Client: My target is a bacterial ABM domain-containing protein: MAQVAFHNSYKLKKGVSTAEFVRVVEQLNREYISKQRGYLSFELLVDGETWADITKFETKEDAETFARCGTPNAFAQKFYSFINLNSCTSHLYTIEKTFQ

My starting nanobody is: QVQLQESGGGLVQAGGSLRLSCTTSGRTSDLIFISWFRQAPGEEREFVGAILLEDGETYYADSVKGRFTISRDNAKNTFYLQMNSLKTEDTAVYYCAAARSYAALRRHELYDYWGQGTQVTVSS

Backbone model:
């Protein structure tokens, strides 16, 4: 079964500290994301005002479970408090091929 | 563990109004969004609008923005979709749905709980 990437893209709310946002993301990964079934990796990306994160999973089922299951946790709630939700898009990609 | 029940569908003339209700029950503390989707025959489910439960902020598809409004009545665990200035293109089965993920918003694939749907028919 091919690995899967869950990709989110968004802008932050106006006036939020990017340094604090990065610390909140680090805590979210340490305390929640990295513990999810099938977790492989997590990357936070930025280009100007546009941010993205990519979480890779062993299987499509693991990624779908992660994407759907928002079991309440304070770390996710804090993370999304920085996000302009209307700007948020998400995609679930099958990793078709990786090149060296 | 969440049940959703829509009501209020029916036949209405173009330019008219209709109000749909979605009553929620069960274990609702984990929910992030309550949302409305619609589906015409032969088409995929289309996002209509959402309410973020933690603060009441609403989000709408461009096709309904300015015409449709989502509201809630906390005392009755009920969410409403007020549909004004209806067009024949609004004819569809309307579904209330709930998600436990912030990523869900417009993506029907990420909604865990669905009502059975209520038919809205807009005649010319």
């Amino acid at each position: 079964m091919a690995q899967v990437a869950f990709h989110n893209s968004y802008k932050l709310k106006k006036g939020v500290s990017t340094a604090e946002f990065v610390r909140v993301v680090e805590q979210l990964n340490r305390e929640y994301i990295s513990k999810q079934r099938g977790y492989l990796s997590f990357e936070l990306l930025v280009d100007g005002e546009t941010w993205a994160d990519i979480t890779k999973f062993e299987t499509k089922e693991d990624a779908e479970t992660f994407a759907r299951c928002g079991t309440p946790n304070a770390f996710a709630q804090k993370f999304y408090s920085f996000i302009n939700l209307n700007s948020c898009t998400s995609h679930l990609y099958t990793i078709e091929k990786t090149f060296q | 563990q969440v049940q959703l029940q829509e009501s209020g569908g029916g036949l209405v003339q173009a330019g008219g109004s209709l109000r749909l209700s979605c009553t929620t029950s069960g274990r609702t503390s984990d929910l992030i969004f309550i949302s409305w989707f619609r589906q015409a025959p032969g088409e995929e489910r289309e996002f209509v609008g959402a309410i973020l439960l933690e603060d009441g902020e609403t989000y709408y598809a461009d096709s309904v923005k300015g015409r449709f409004t989502i509201s809630r009545d906390n005392a009755k665990n009920t969410f409403y979709l007020q549909m004004n200035s209806l067009k024949t293109e609004d004819t569809a089965v309307y579904y209330c749905a709930a998600a436990r993920s912030y990523a869900a918003l417009r993506r029907h694939e990420l909604y865990d709980y669905w009502g059975q749907g209520t038919q809205v028919t807009v005649s010319s």

Where do they meet?

Consultant: The target site spans helix residues including Ala67, Arg68, Tyr80, Leu85 and Asn86, strand residues including Phe6, Asn8 and Ser90, and loop residues such as Gly70 and Cys88. The nanobody reaches it mainly through CDR3. Numbering runs sequentially along each chain, without an antibody scheme. All structures and outcomes here are model predictions, plausible but unconfirmed by measurement.

Client: What does R106N do in CDR3?

Consultant: It is expected to hurt. Binder Arg106 hydrogen-bonds to target Asn86, whereas the shorter asparagine only grazes target Cys88. Binder Ala103 also loses contact with target Phe6.

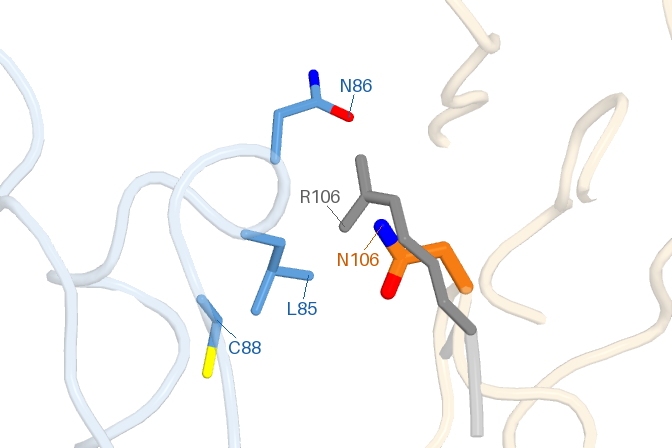
R106N beside target Leu85, Asn86 and Cys88, with the old side chain gray, the new one orange and target residues blue. Only one of the repeated predictions is pictured each time, with dashes for its possible hydrogen bonds; the text counts only contacts that most of the models share.

Client: And A99K/A103Y?

Consultant: No real change is expected, so the starting design stays. Binder Lys99 gains a hydrogen bond to target Ala67's backbone, and Tyr103 extends packing from target Phe6 to Phe66 and Ala67. Losses may offset this, including binder Arg100's backbone bond to target Gly70.

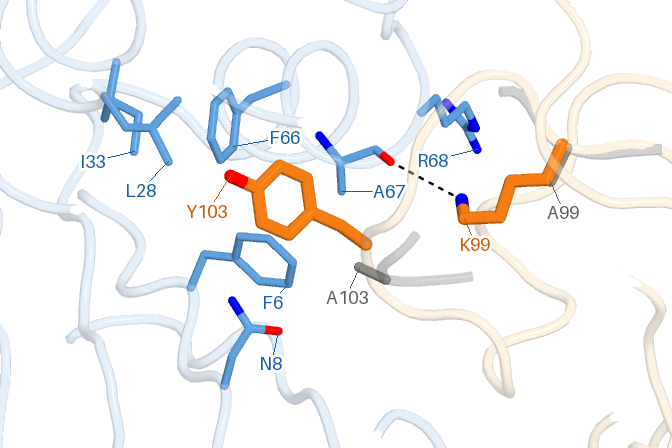
A99K/A103Y with target residues including Phe6, Phe66 and Ala67.

Client: How about R106S?

Consultant: This swap should hurt. The bond to target Asn86 disappears, and serine finds no lasting contact. Both short replacements probably lack arginine's reach.

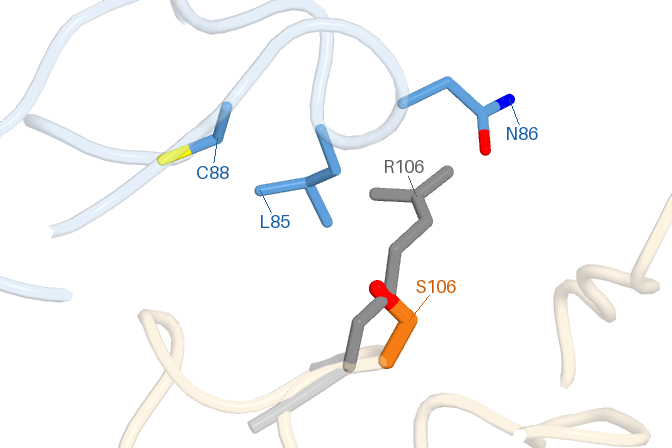
R106S near target Leu85, Asn86 and Cys88.

Client: What happens with Y102F?

Consultant: It is expected to hurt badly. Binder Tyr102 rests against target Tyr80, but the mutant cannot be placed reliably on the target. Only a hydroxyl is removed, which suggests that group matters, though the contacts don't show why.

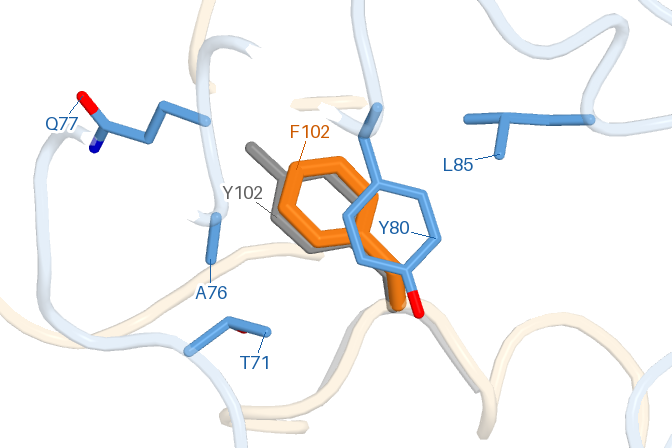
Y102F with target residues including Ala76, Gln77 and Tyr80.

Client: What about L110F?

Consultant: That is expected to help, and the mutant becomes the best design so far. Leucine touches target Ala67, while phenylalanine also reaches Phe6, Ser90 and Leu92. The broad ring probably fills the space between helix and strands better. Binder Arg106 also gains hydrogen bonds to the target backbone at Asn86 and Cys88.

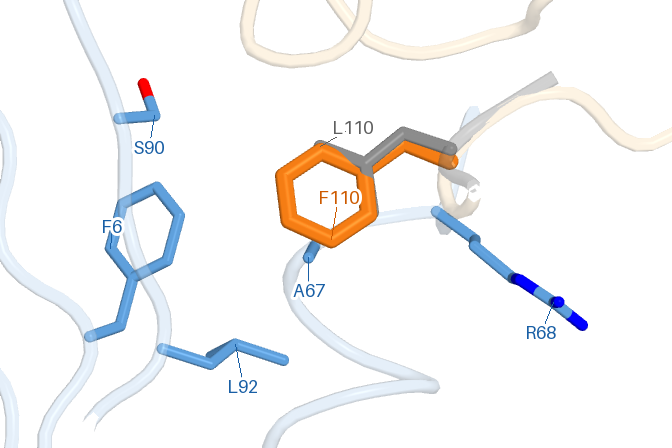
L110F among target Phe6, Ala67, Arg68, Ser90 and Leu92.

Client: Building on that, Y59V/S101V?

Consultant: The pair is expected to hurt greatly. In CDR2, Val59 keeps tyrosine's contacts with target Leu85 and Asn86. Binder Val101 still touches target Arg68 but, lacking a hydroxyl, loses serine's bond to the Ala67 backbone. The nanobody also shifts, and neither swap can be blamed alone.

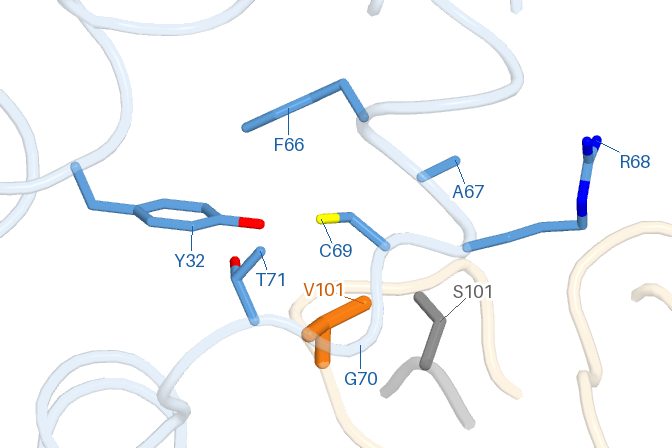
S101V with target residues including Ala67 and Arg68.

Client: And F110I/D112N?

Consultant: Expect it to hurt considerably. Binder Asn112 bonds to target Arg68's backbone, where aspartate makes only a glancing contact. But Ile110 packs against Arg68 alone, and losing the ring's wider coverage plausibly outweighs the new bond.

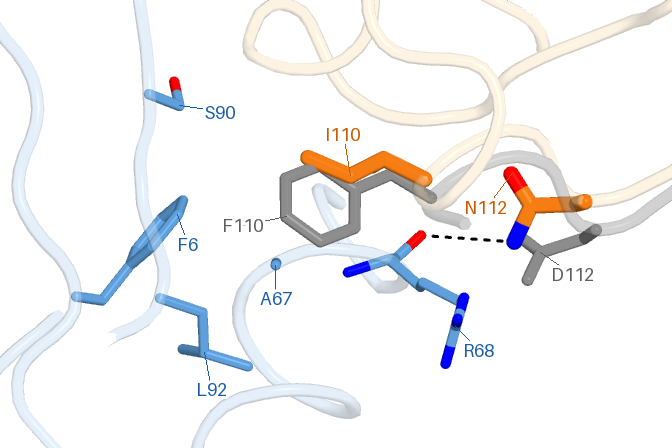
F110I/D112N with target residues including Phe6, Ala67 and Arg68.

Client: What of L105F/D112N?

Consultant: This mutant is expected to help, and both swaps carry forward. Binder Phe105 settles against target Leu85, which leucine hardly reaches, pairing two hydrophobic side chains. Binder Asn112 again bonds to target Arg68's backbone; its amide can donate a hydrogen bond, unlike charged aspartate. Either swap could supply the gain, which comes despite binder Phe110 leaving target Leu92.

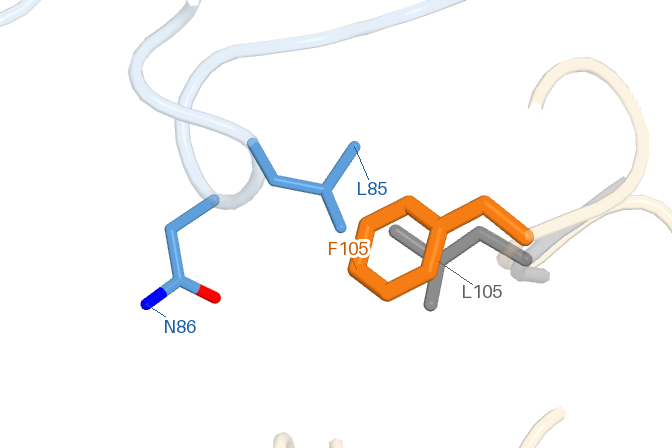
L105F beside target Leu85 and Asn86.

Client: How does Y102F/N112S fare?

Consultant: It is expected to hurt severely. At binder position 102, phenylalanine retains target Tyr80 but drops Gln77, while Ser112 loses the backbone bond to target Arg68. Both may contribute, although Y102F is already damaging alone in the starting design.

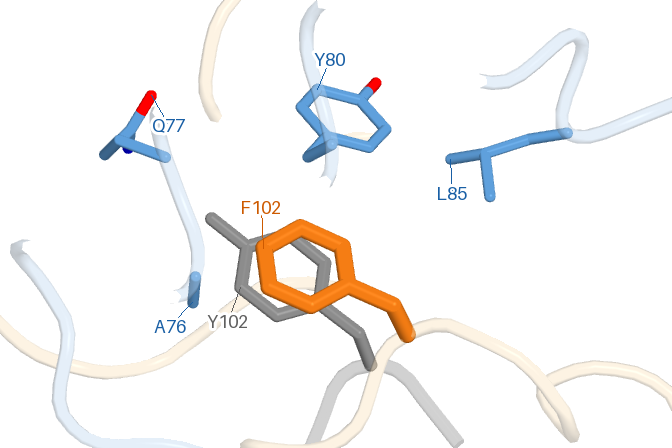
Y102F near target Ala76, Gln77, Tyr80 and Leu85.

Client: And A103F/N112S?

Consultant: Together they should hurt a great deal. Binder Ala103 touches target Phe6 and Ala67; phenylalanine keeps Phe6 but trades Ala67 for Phe79 and Tyr80. Binder Ser112 again gives up the bond to target Arg68, so the ring's own effect is unclear.

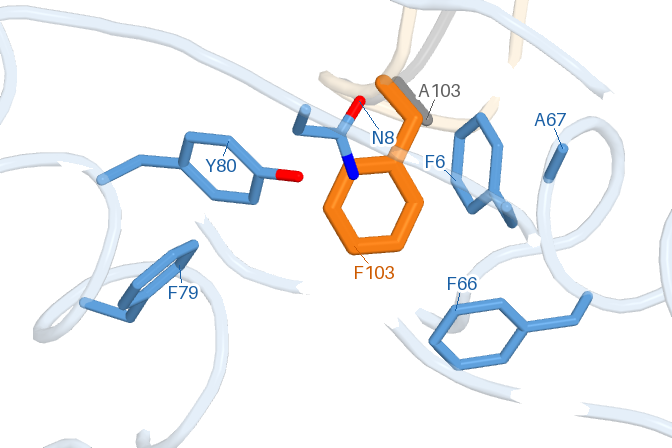
A103F with target residues including Phe6, Phe79 and Tyr80.

Client: What does R100G/R107Y do?

Consultant: It is expected to hurt substantially. Binder Tyr107 preserves arginine's bond to target Ser90's backbone and adds packing there. However, Gly100 loses arginine's packing against target Gly70, and binder Ala103 moves off target Phe6 toward Asn8, Tyr80 and Ser90. Glycine may loosen the loop, but either swap could be responsible.

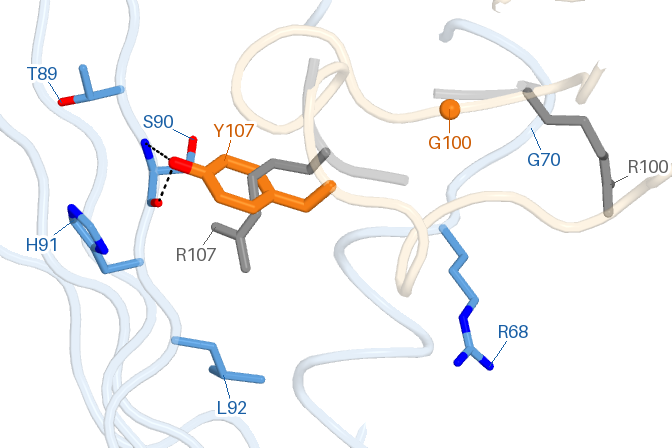
R100G/R107Y with target residues including Gly70 and Ser90.

Client: How about F105I/R106H?

Consultant: This pair is expected to hurt. Binder Ile105 still meets target Leu85. His106 keeps the backbone bond to target Cys88 but merely rests against Asn86, no longer bonding to it. That fits a need for arginine's length, though the lost ring at 105 may matter too.

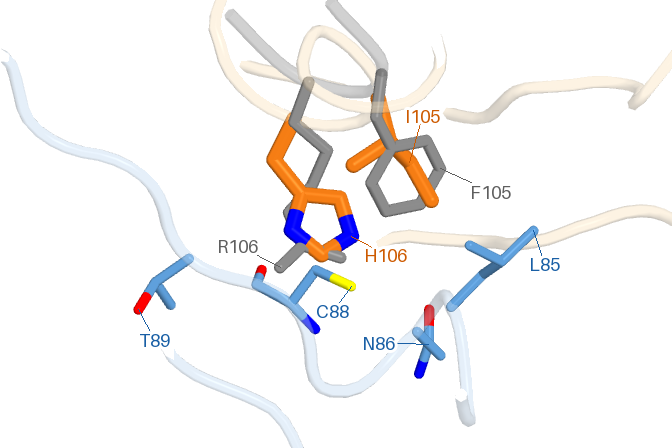
F105I/R106H beside target Leu85, Asn86, Cys88 and Thr89.

Client: And Y111K?

Consultant: Expect that to hurt sharply. Neither side chain holds a stable contact with the target, so direct contacts don't explain it. Binder Arg106 loses its bond to target Cys88 and Phe110 leaves target Arg68, hinting at an altered CDR3 shape.

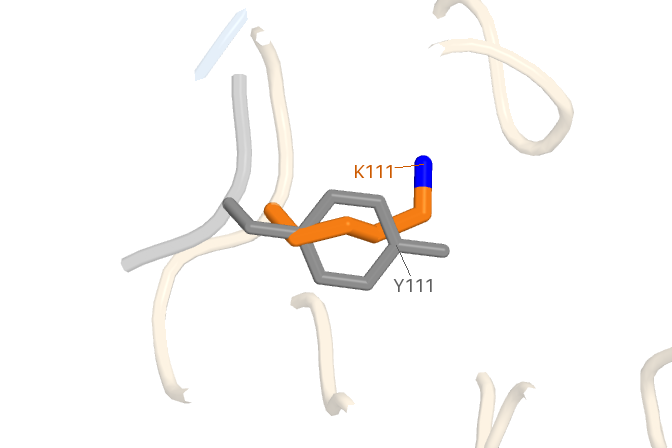
Y111K, with no target residue close enough to draw.

Client: What about R100L/A103I?

Consultant: It should hurt. Binder Leu100 only brushes target Gly70, against which arginine packs. Ile103 gives up alanine's contacts with target Phe6 and Ala67 for faint ones with Asn8 and Tyr80. Added hydrophobic bulk apparently achieves little without a matching shape.

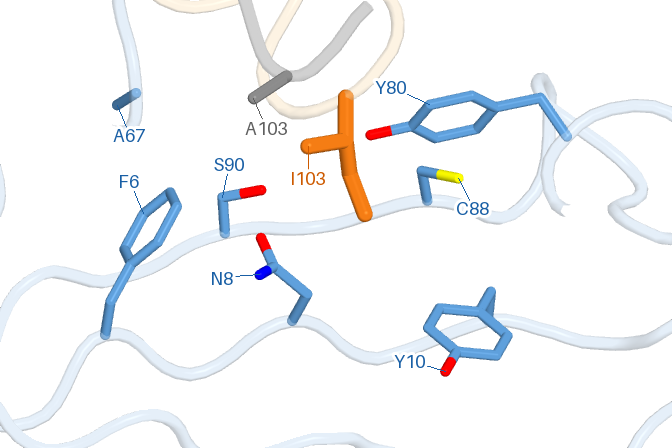
A103I with target residues including Phe6, Asn8, Ala67 and Tyr80.

Client: And Y59L/F110M?

Consultant: This mutant is expected to hurt badly. Binder Leu59 keeps target Leu85 but loses Asn86, while Met110 keeps target Phe6 and Ala67 but loses Arg68. The nanobody moves, and its Arg107 no longer bonds to target Ser90's backbone. One or both aromatic rings may steady the orientation.

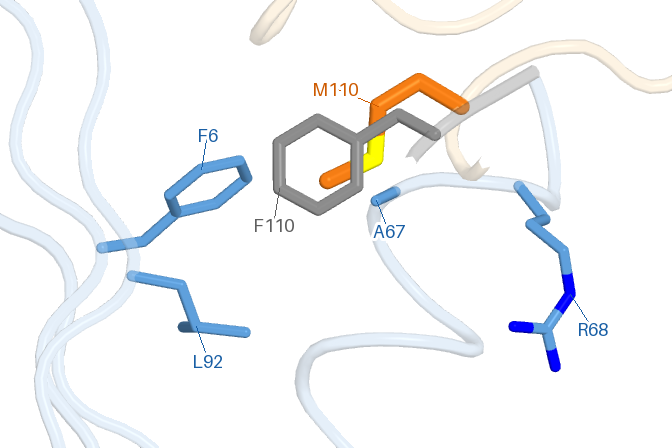
F110M among target Phe6, Ala67, Arg68 and Leu92.

Client: What happens with A103Y/Y111H?

Consultant: It is expected to help, giving a new best design so far. Binder Tyr103 keeps alanine's contacts with target Phe6 and Ala67 and adds Asn8 and Phe66; a ring with a polar tip plausibly suits this mixed patch. Binder Arg107 gains another bond to target Ser90. His111, like the tyrosine it replaces, has no lasting target contact, but could contribute indirectly.

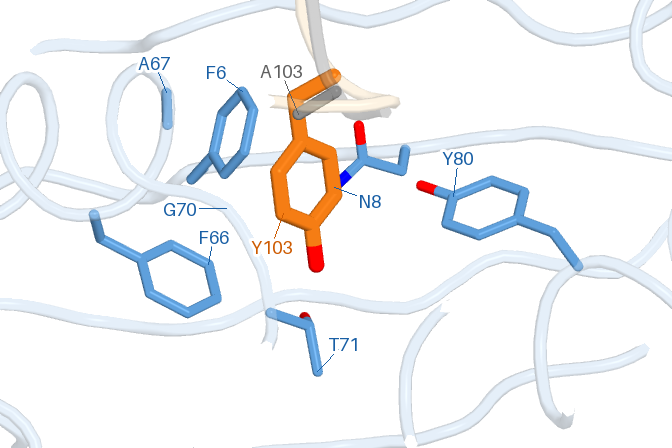
A103Y with target residues including Phe6, Asn8, Phe66 and Ala67.

Client: And A99K on that design?

Consultant: The swap is expected to hurt greatly. Lysine bonds to target Ala67's backbone, where alanine has no steady contact. Yet despite gains elsewhere, binder Phe33, Ser101 and Tyr103 lose target Leu85, Arg68 and Asn8, respectively. Lysine may displace its neighbours, which could also explain why A99K/A103Y brings no benefit.

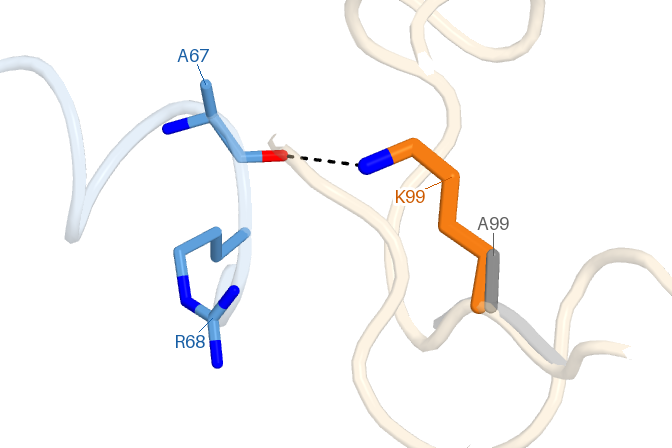
A99K beside target Ala67 and Arg68.

Client: Which design comes out best overall?

Consultant: The one carrying A103Y/L105F/L110F/Y111H/D112N, predicted to be far better than the start: QVQLQESGGGLVQAGGSLRLSCTTSGRTSDLIFISWFRQAPGEEREFVGAILLEDGETYYADSVKGRFTISRDNAKNTFYLQMNSLKTEDTAVYYCAAARSYYAFRRHEFHNYWGQGTQVTVSS

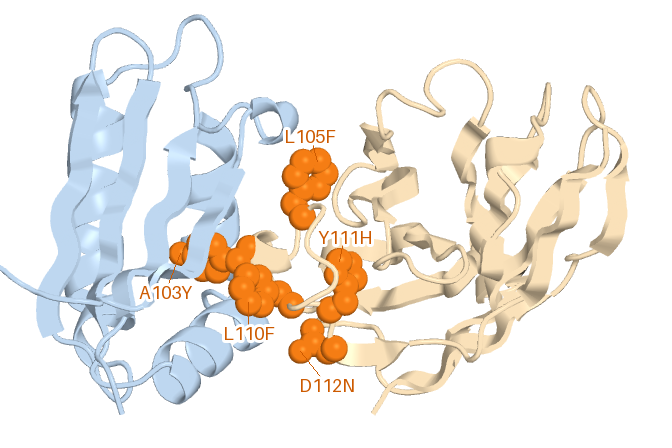
The final complex, with the target pale blue, the binder pale orange and side chains that differ from the start as orange spheres.

Client: So what does this target want from a binder?

Consultant: The predictions favor aromatic packing from CDR3: Tyr103 and Phe110 around target Phe6 and Ala67, Phe105 on target Leu85, and Tyr102, hydroxyl intact, against target Tyr80. From the other loops, binder Phe33 and Tyr59 also cover target Leu85.

They also favor hydrogen bonds to the target backbone, from binder Ser101 to Ala67, Asn112 to Arg68, Arg107 to Ser90, and the long Arg106 to Asn86 and Cys88.

They disfavor shortening binder Arg106, removing Tyr102's hydroxyl, or placing lysine at 99 or 111. Replacing Arg100 or Ser101, or losing the rings at 59 and 110, also looks risky, though that evidence comes mostly from paired swaps. A new contact appears most useful when the surrounding interface stays in place.